# Interface mutations in a minibinder against a GNAT family acetyltransferase

The target was a GNAT family acetyltransferase from Bacillota, or possibly one domain of that protein. Its site combined a hydrophobic patch, spread over a loop, a helix and a strand, with a border of charged side chains.

Target sequence: MVTLRKMNKSDVPILYNMAMRSFEPDYDKYGVYPPLLKTKTKSFLPPLMFGKVILADDKIIGGAFVVGIGKKGEIGAIFIDPIHQKKGYGQQIMLEIEKQYPKVRKWKLETPGDSFGLHRFYESLGYIKTGEMKDQKSGIVGFIYEKNL

Starting binder, 92 residues: MLTVKELVEEFVEKLEEEKKKAGPFGKEMAAKLIRKTKALLKAYNGDDEEFLFRVIRVILNLMNEYEGEDDVPPLFILAEEYFKKMMAAFER

The two are predicted to dock like this:
């Protein structure tokens, strides 16, 4: 049902618009979009080689940026177009990421410190809060979550 | 073929070249990249996995810090080029 494929340059316009919609609540709350989004060029900050297109039943529903190096992985971002949210895809996406990086034994991600729904979501998948950090540019506090496999 | 460490050394050399050409924000970003990357090279202990992860983290953090400044795009292009090379070398 959920699949991930490599993000290509031709995917960027569609995925950028999905990401913009997905982060509108963050913009409303903080006055900025996440650093993920380069709004001047309507593109992504991370290199596309780390980008994934998320598909459900062969339809693009969102994207992710994932770095996997040997036994260590980091999920830099995941976004789902709001029209596809709250349909149970989040868990499927996280499991599919783990499946595609079978050598990874430790996953790390950050989420805003006041996103309590996301905290519960990641905790339900076996993630444990291991720290906090403040984004130097925005001042927003993030929680660090890790999962050992 | 270059190792991960040798590619990171080459990256530093390219950063020195770009620093000479850059405006004030590009010079500042390049100086930070060079300093932090040289520190990782000095601490290198043969663990390519940990080394590469730390190098990528430094680069991504500085790209985030300087995103939007006018004279940094050449540094972003250089960094993306070296991400590809370093990942390819690690995966060999």
């Amino acid at each position: 049902m959920v699949t991930l494929r490599k993000m290509n340059k031709s995917d960027v316009p569609i995925l950028y618009n999905m990401a913009m919609r997905s982060f509108e609540p963050d913009y409303d709350k903080y006055g900025v979009y996440p650093p993920l989004l380069k709004t001047k060029t309507k593109s992504f900050l991370p290199p596309l080689m780390f980008g994934k297109v998320i598909l459900a039943d062969d339809k693009i529903i969102g994207g992710a940026f994932v770095v996997g190096i040997g036994k260590k992985g980091e999920i830099g971002a995941i976004f789902i177009d709001p029209i596809h949210q709250k349909k149970g895809y989040g868990q499927q996406i996280m499991l599919e990421i783990e499946k595609q990086y079978p050598k990874v034994r430790k996953w790390k991600l950050e989420t805003p410190g006041d996103s309590f729904g996301l905290h519960r979501f990641y905790e339900s998948l076996g993630y444990i809060k291991t720290g906090e950090m403040k984004d130097q540019k925005s001042g927003i506090v993030g929680f660090i979550y890790e999962k050992n496999l | 073929m270059l190792t991960v460490k040798e590619l990171v050394e080459e990256f530093v050399e390219k950063l020195e070249e770009e620093k000479k050409k850059a405006g004030p924000f590009g010079k500042e970003m390049a100086a930070k990249l060079i300093r932090k990357t040289k520190a990782l090279l000095k601490a290198y202990n043969g663990d390519d996995e940990e080394f590469l992860f730390r190098v990528i983290r430094v680069i991504l953090n500085l790209m985030n810090e300087y995103e939007g400044e006018d004279d940094v795009p050449p540094l972003f292009i250089l960094a993306e080029e070296y991400f590809k090379k370093m990942m390819a070398a690690f995966e060999r």

On the target, Leu45, Pro47, Met49, Phe50, Val67 and Ile69 formed the patch, and the border included Lys38, Lys72, Glu74 and Asp135. The binder faced them with helices 3 and 4 and the intervening loop. All structures and changes in binding were computational predictions, not measurements. Each mutant was compared with the baseline, the best design up to that point.

## Histidine in place of Glu49

Histidine in place of Glu49, in binder helix 3, weakened the modelled interaction. Glutamate had lain against target Ile69, Gly70 and Lys71 and hydrogen bonded to the Lys71 backbone. Histidine reached only Ile69 and Gly70, so the lost hold on Lys71 was a plausible cause.

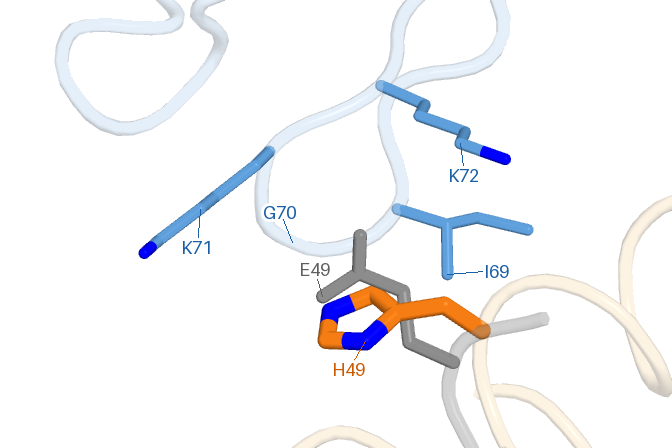
Histidine (orange) in place of binder Glu49 (gray), with target Ile69, Gly70, Lys71 and Lys72 in blue. Here and below, any dashes link polar atoms that lie close in one sampled model; the text counts only contacts that most of the models share.

## Arginine in place of Asn64

With arginine in place of Asn64 in helix 3, the modelled interaction grew stronger. Both residues touched target Pro35 and Leu45, but arginine added a salt bridge to Asp135 and a backbone hydrogen bond to Lys137. Its length and positive charge probably suited this edge of the site. Binder Ile56 also met target Phe50, and this mutant became the baseline.

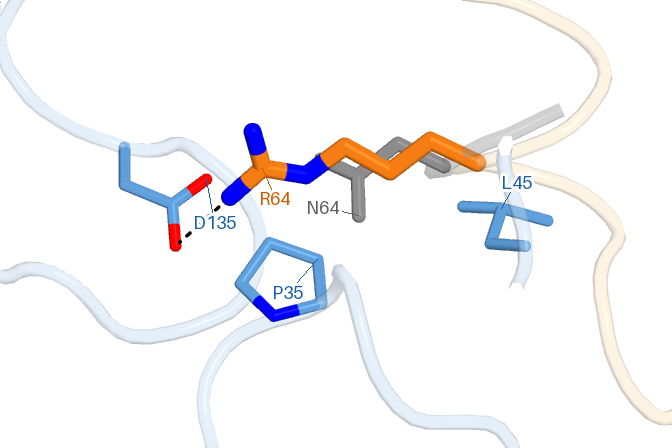
Arginine in place of Asn64, with target Pro35, Leu45 and Asp135.

## Glutamate in place of Leu52, valine in place of Arg64

Glutamate in place of Leu52 and valine in place of Arg64, both in helix 3, gave a weaker modelled interaction. Valine kept the backbone bond to target Lys137 but could not pair with Asp135, while glutamate set a charge against hydrophobic Ile69. Either could have outweighed a new salt bridge between binder Arg57 and target Glu110. Neither mutation was kept.

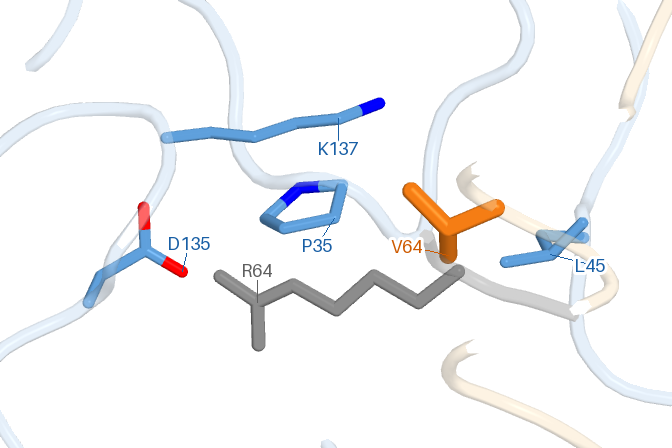
Valine in place of Arg64, with target Pro35, Leu45, Asp135 and Lys137.

## Tryptophan in place of Lys84

Tryptophan in place of Lys84, in helix 4, made the predicted interaction weaker. The ring rested on target Met49 as lysine had, and binder Met63 gained contact with target Pro47, so the contacts did not explain the decline. Lysine stayed.

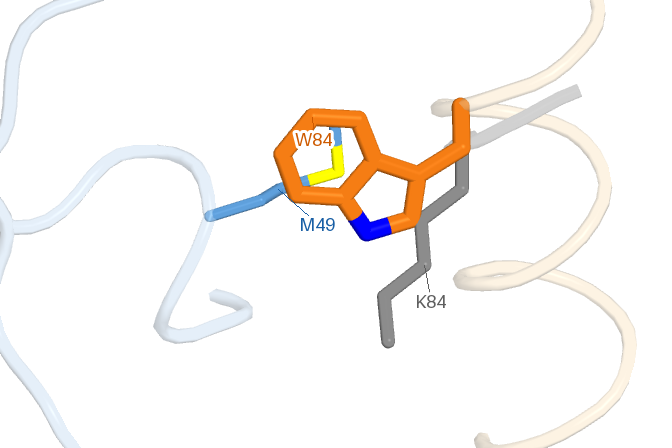
Tryptophan in place of Lys84, with target Met49.

## Phenylalanine in place of Arg57, tyrosine in place of Phe83

Phenylalanine in place of Arg57 (helix 3) with tyrosine in place of Phe83 (helix 4) left the modelled interaction about the same. Position 57 traded its salt bridge with target Glu74 for packing against Val67 and Glu74. The more polar tyrosine kept target Pro47 and Met49 but lost Phe50, which binder Met87 now touched. Gains and losses may have cancelled, and the baseline stood.

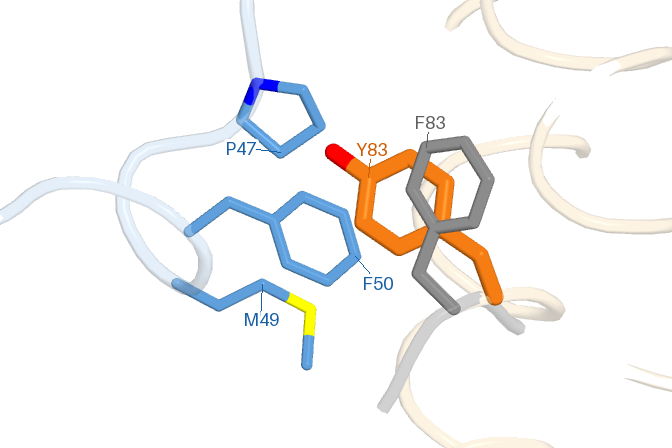
Tyrosine in place of Phe83, with target Pro47, Met49 and Phe50.

## Aspartate in place of Glu49, phenylalanine in place of Glu80

The mutant with aspartate in place of Glu49 and phenylalanine in place of Glu80 interacted more weakly in the model and was set aside. The shorter aspartate preserved the hydrogen bond to target Lys71 but no longer packed against that residue or Gly70. In helix 4, phenylalanine simply inherited the contact with target Pro47. Reach may have mattered at position 49, although the two effects were not separated.

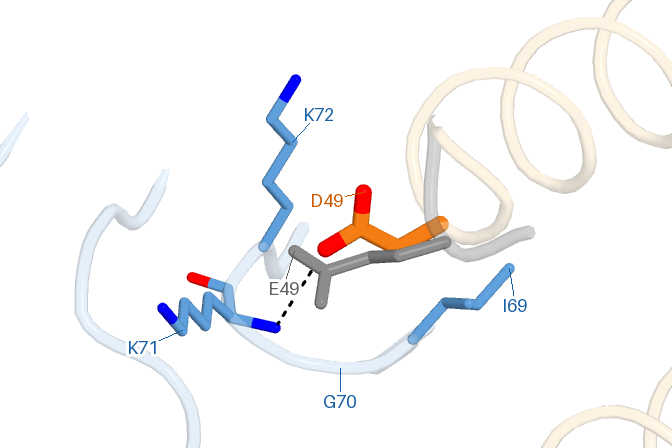
Aspartate in place of Glu49, with target Ile69, Gly70, Lys71 and Lys72.

## Valine in place of Leu15, glutamine in place of Phe53

Together, valine in place of Leu15 and glutamine in place of Phe53 strengthened the modelled interaction, and both were carried forward. In helix 3, glutamine gave up the ring's contact with target Val67, stayed against Ile69 and Lys72, and hydrogen bonded to the Ile69 backbone. Binder Ile56 shifted from target Phe50 to Ile69, and binder Glu50 lost its salt bridge to target Lys72. Position 15, in helix 1, had no lasting target contact in either form. An amide satisfying a strand's backbone was thus the likelier explanation, but neither mutation was tested alone.

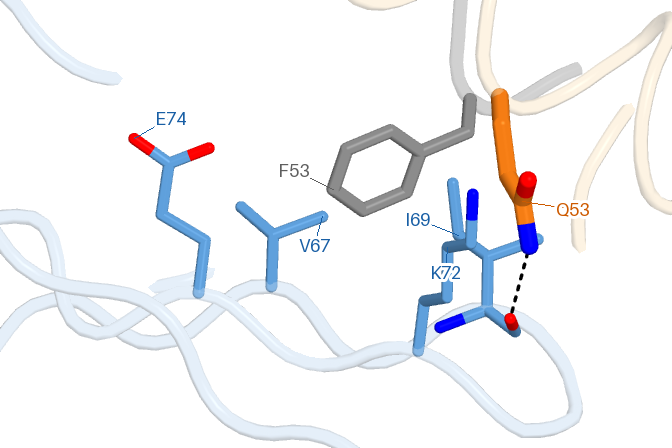
Glutamine in place of Phe53, with target Val67, Ile69, Lys72 and Glu74.

## Isoleucine in place of Met63, leucine in place of Lys84

Isoleucine in place of Met63 (helix 3) plus leucine in place of Lys84 weakened the computed interaction. Methionine had only grazed target Leu45 and Pro47, whereas isoleucine settled against Leu45; leucine maintained the contact with target Met49. These contacts offered no clear cause, and the pair was dropped.

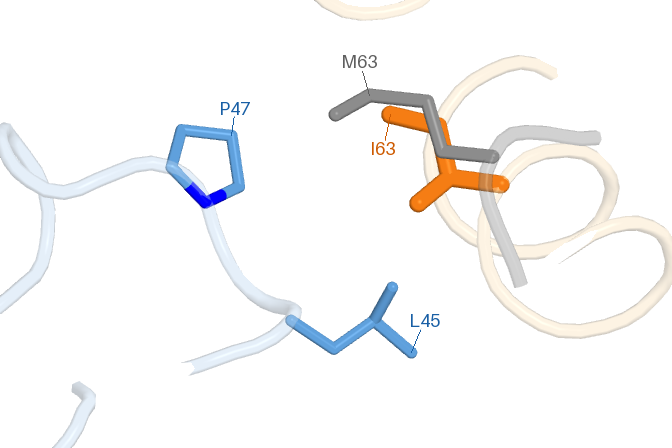
Isoleucine in place of Met63, with target Leu45 and Pro47.

## Methionine in place of Leu52, isoleucine in place of Phe76

With methionine in place of Leu52 and isoleucine in place of Phe76 (helix 4), the modelled interaction became weaker. Methionine still met target Ile69, but the smaller isoleucine lost the ring's faint contact with Leu45. Binder Met87 also left target Ile69, and binder Glu67 lost its salt bridge to target Lys38, suggesting a wider loosening. The baseline was retained.

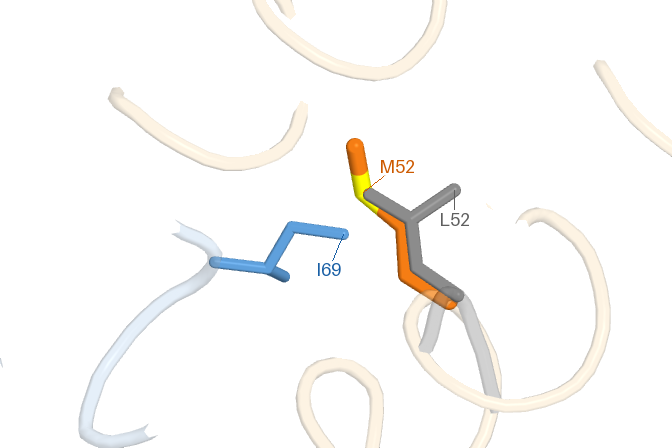
Methionine in place of Leu52, with target Ile69.

## Asparagine in place of Arg64

Asparagine in place of Arg64, a return to the starting residue, weakened the predicted interaction. It touched only target Pro35, forfeiting Leu45, the Asp135 salt bridge and the backbone bond to Lys137. Binder Glu67 left target Lys38 and Leu45 to pair with Lys137. Arginine, which was kept, may therefore also have helped position the neighboring binder loop.

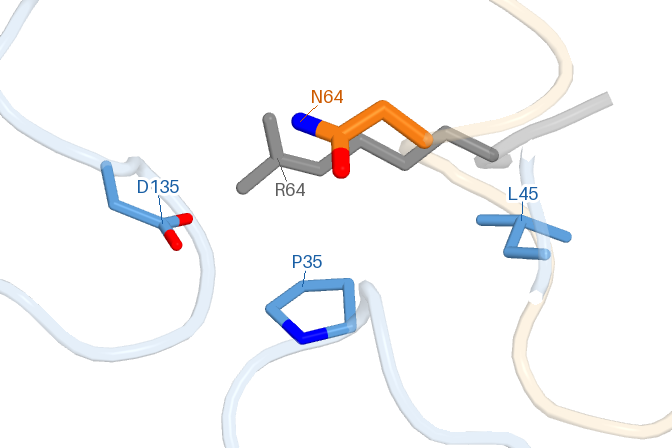
Asparagine in place of Arg64, with target Pro35, Leu45 and Asp135.

## Alanine in place of Glu67

Alanine in place of Glu67, in the binder loop, made little difference to the modelled interaction and was not adopted. Contact with target Leu45 survived, while the packing and salt bridge with Lys38 disappeared. That ion pair either contributed little or was offset by a new one between binder Arg64 and target Glu110.

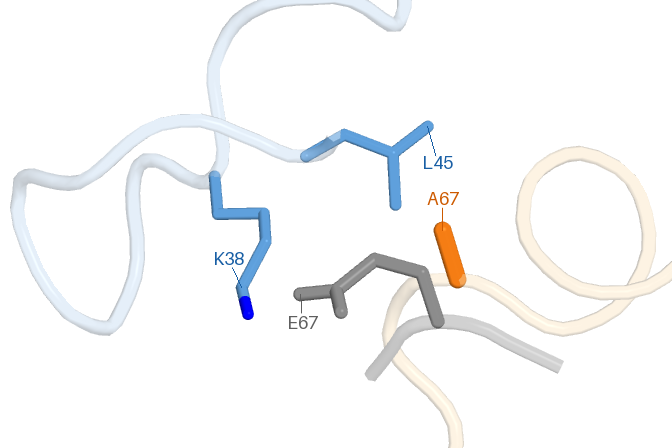
Alanine in place of Glu67, with target Lys38 and Leu45.

## Methionine in place of Phe83

Methionine in place of Phe83 produced a stronger modelled interaction and entered the baseline. It covered target Pro47, Met49 and Phe50 just as the ring had, and binder Leu60 now reached Phe50 too. A flexible nonpolar chain may have let both helices fit the patch more closely.

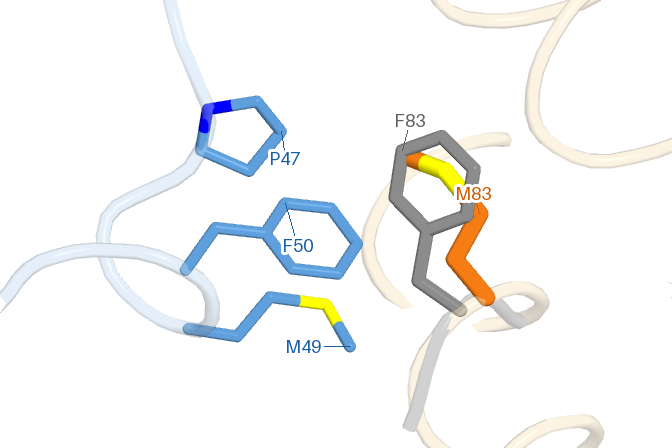
Methionine in place of Phe83, with target Pro47, Met49 and Phe50.

## Glutamate in place of Ile56, tyrosine in place of Lys84

Combining glutamate in place of Ile56 (helix 3) with tyrosine in place of Lys84 weakened the modelled interaction, so neither was retained. Isoleucine had rested on target Ile69; glutamate lay against both Val67 and Ile69, near the like charge of Glu74. Tyrosine stayed on target Met49, and binder Leu60 lost target Phe50. Charge burial and repulsion were plausible causes, though losing Lys84 could also have contributed.

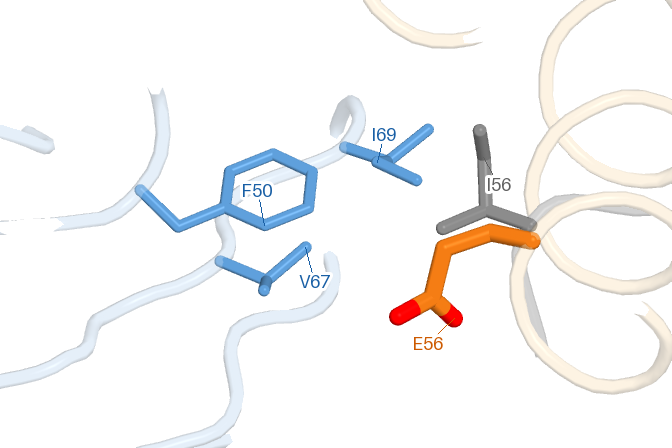
Glutamate in place of Ile56, with target Phe50, Val67 and Ile69.

## Glutamate in place of Arg57

With glutamate in place of Arg57, the computed interaction held roughly steady. The salt bridge to target Glu74 vanished and glutamate merely brushed Lys108, while binder Arg64 paired with target Glu110. The Glu74 bridge thus appeared dispensable, although Arg57 remained in the baseline.

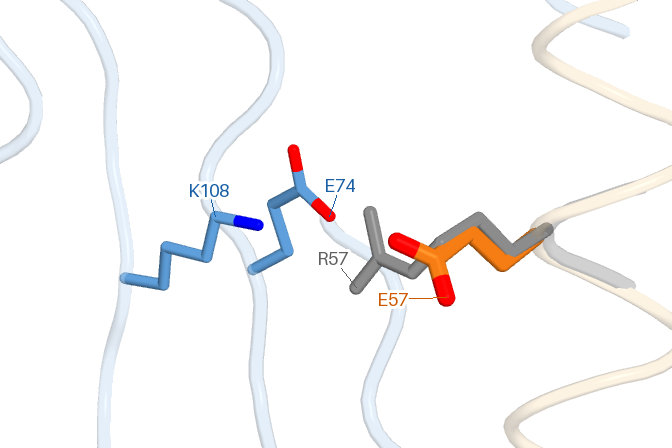
Glutamate in place of Arg57, with target Glu74 and Lys108.

## Leucine in place of Met63, isoleucine in place of Phe90

Leucine in place of Met63 and isoleucine in place of Phe90 (helix 4) yielded a weaker modelled interaction and were discarded. Leucine preserved contact with target Pro47, but isoleucine lost the ring's hold on Ile69 and Gly70. Binder Glu49 also exchanged its hydrogen bond to target Lys71 for a salt bridge with Lys103. Poorer coverage of this stretch was the likelier cause.

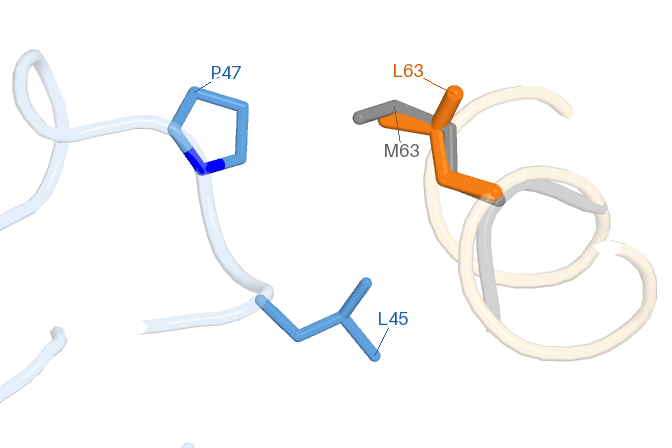
Leucine in place of Met63, with target Leu45 and Pro47.

## The final design and the target's preferences

The best design carried Val15, Gln53, Arg64 and Met83, and its modelled interaction was far stronger than that of the starting binder. Its interface was confidently predicted, although Arg64 there showed only packing against target Pro35 and Leu45, leaving the importance of the Asp135 salt bridge uncertain.

Final sequence: MLTVKELVEEFVEKVEEEKKKAGPFGKEMAAKLIRKTKALLKAYNGDDEEFLQRVIRVILNLMREYEGEDDVPPLFILAEEYMKKMMAAFER

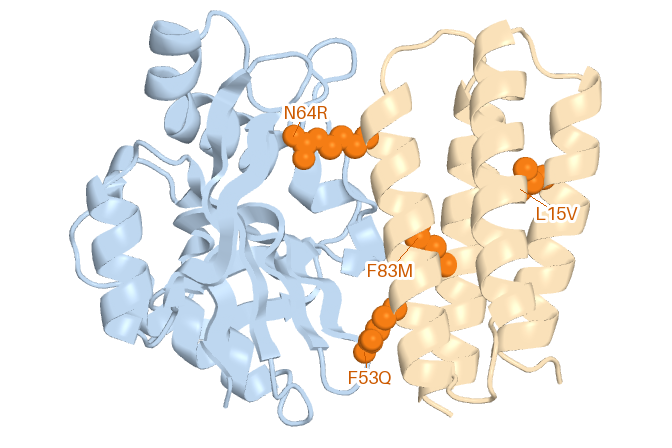
The final complex, with the target pale blue, the binder pale orange and side chains that differ from the start as orange spheres.

The predictions favored a nonpolar binder face, with Leu60 and a flexible Met83 over target Pro47 and Phe50, and binder Leu52, Ile56, Met87 and an aromatic Phe90 around target Ile69. Beside it, they favored polar side chains long enough to pack while bonding to the target backbone: Glu49 and, probably, Gln53. Arginine was preferred at binder position 64, whereas the salt bridges from positions 57 and 67 seemed optional. They disfavored histidine at 49, asparagine at 64 and tryptophan at 84. On the less certain evidence of paired mutations, they also argued against acidic residues at 52 or 56, shorter side chains at 49, 76 or 90, and other hydrophobic replacements for Lys84.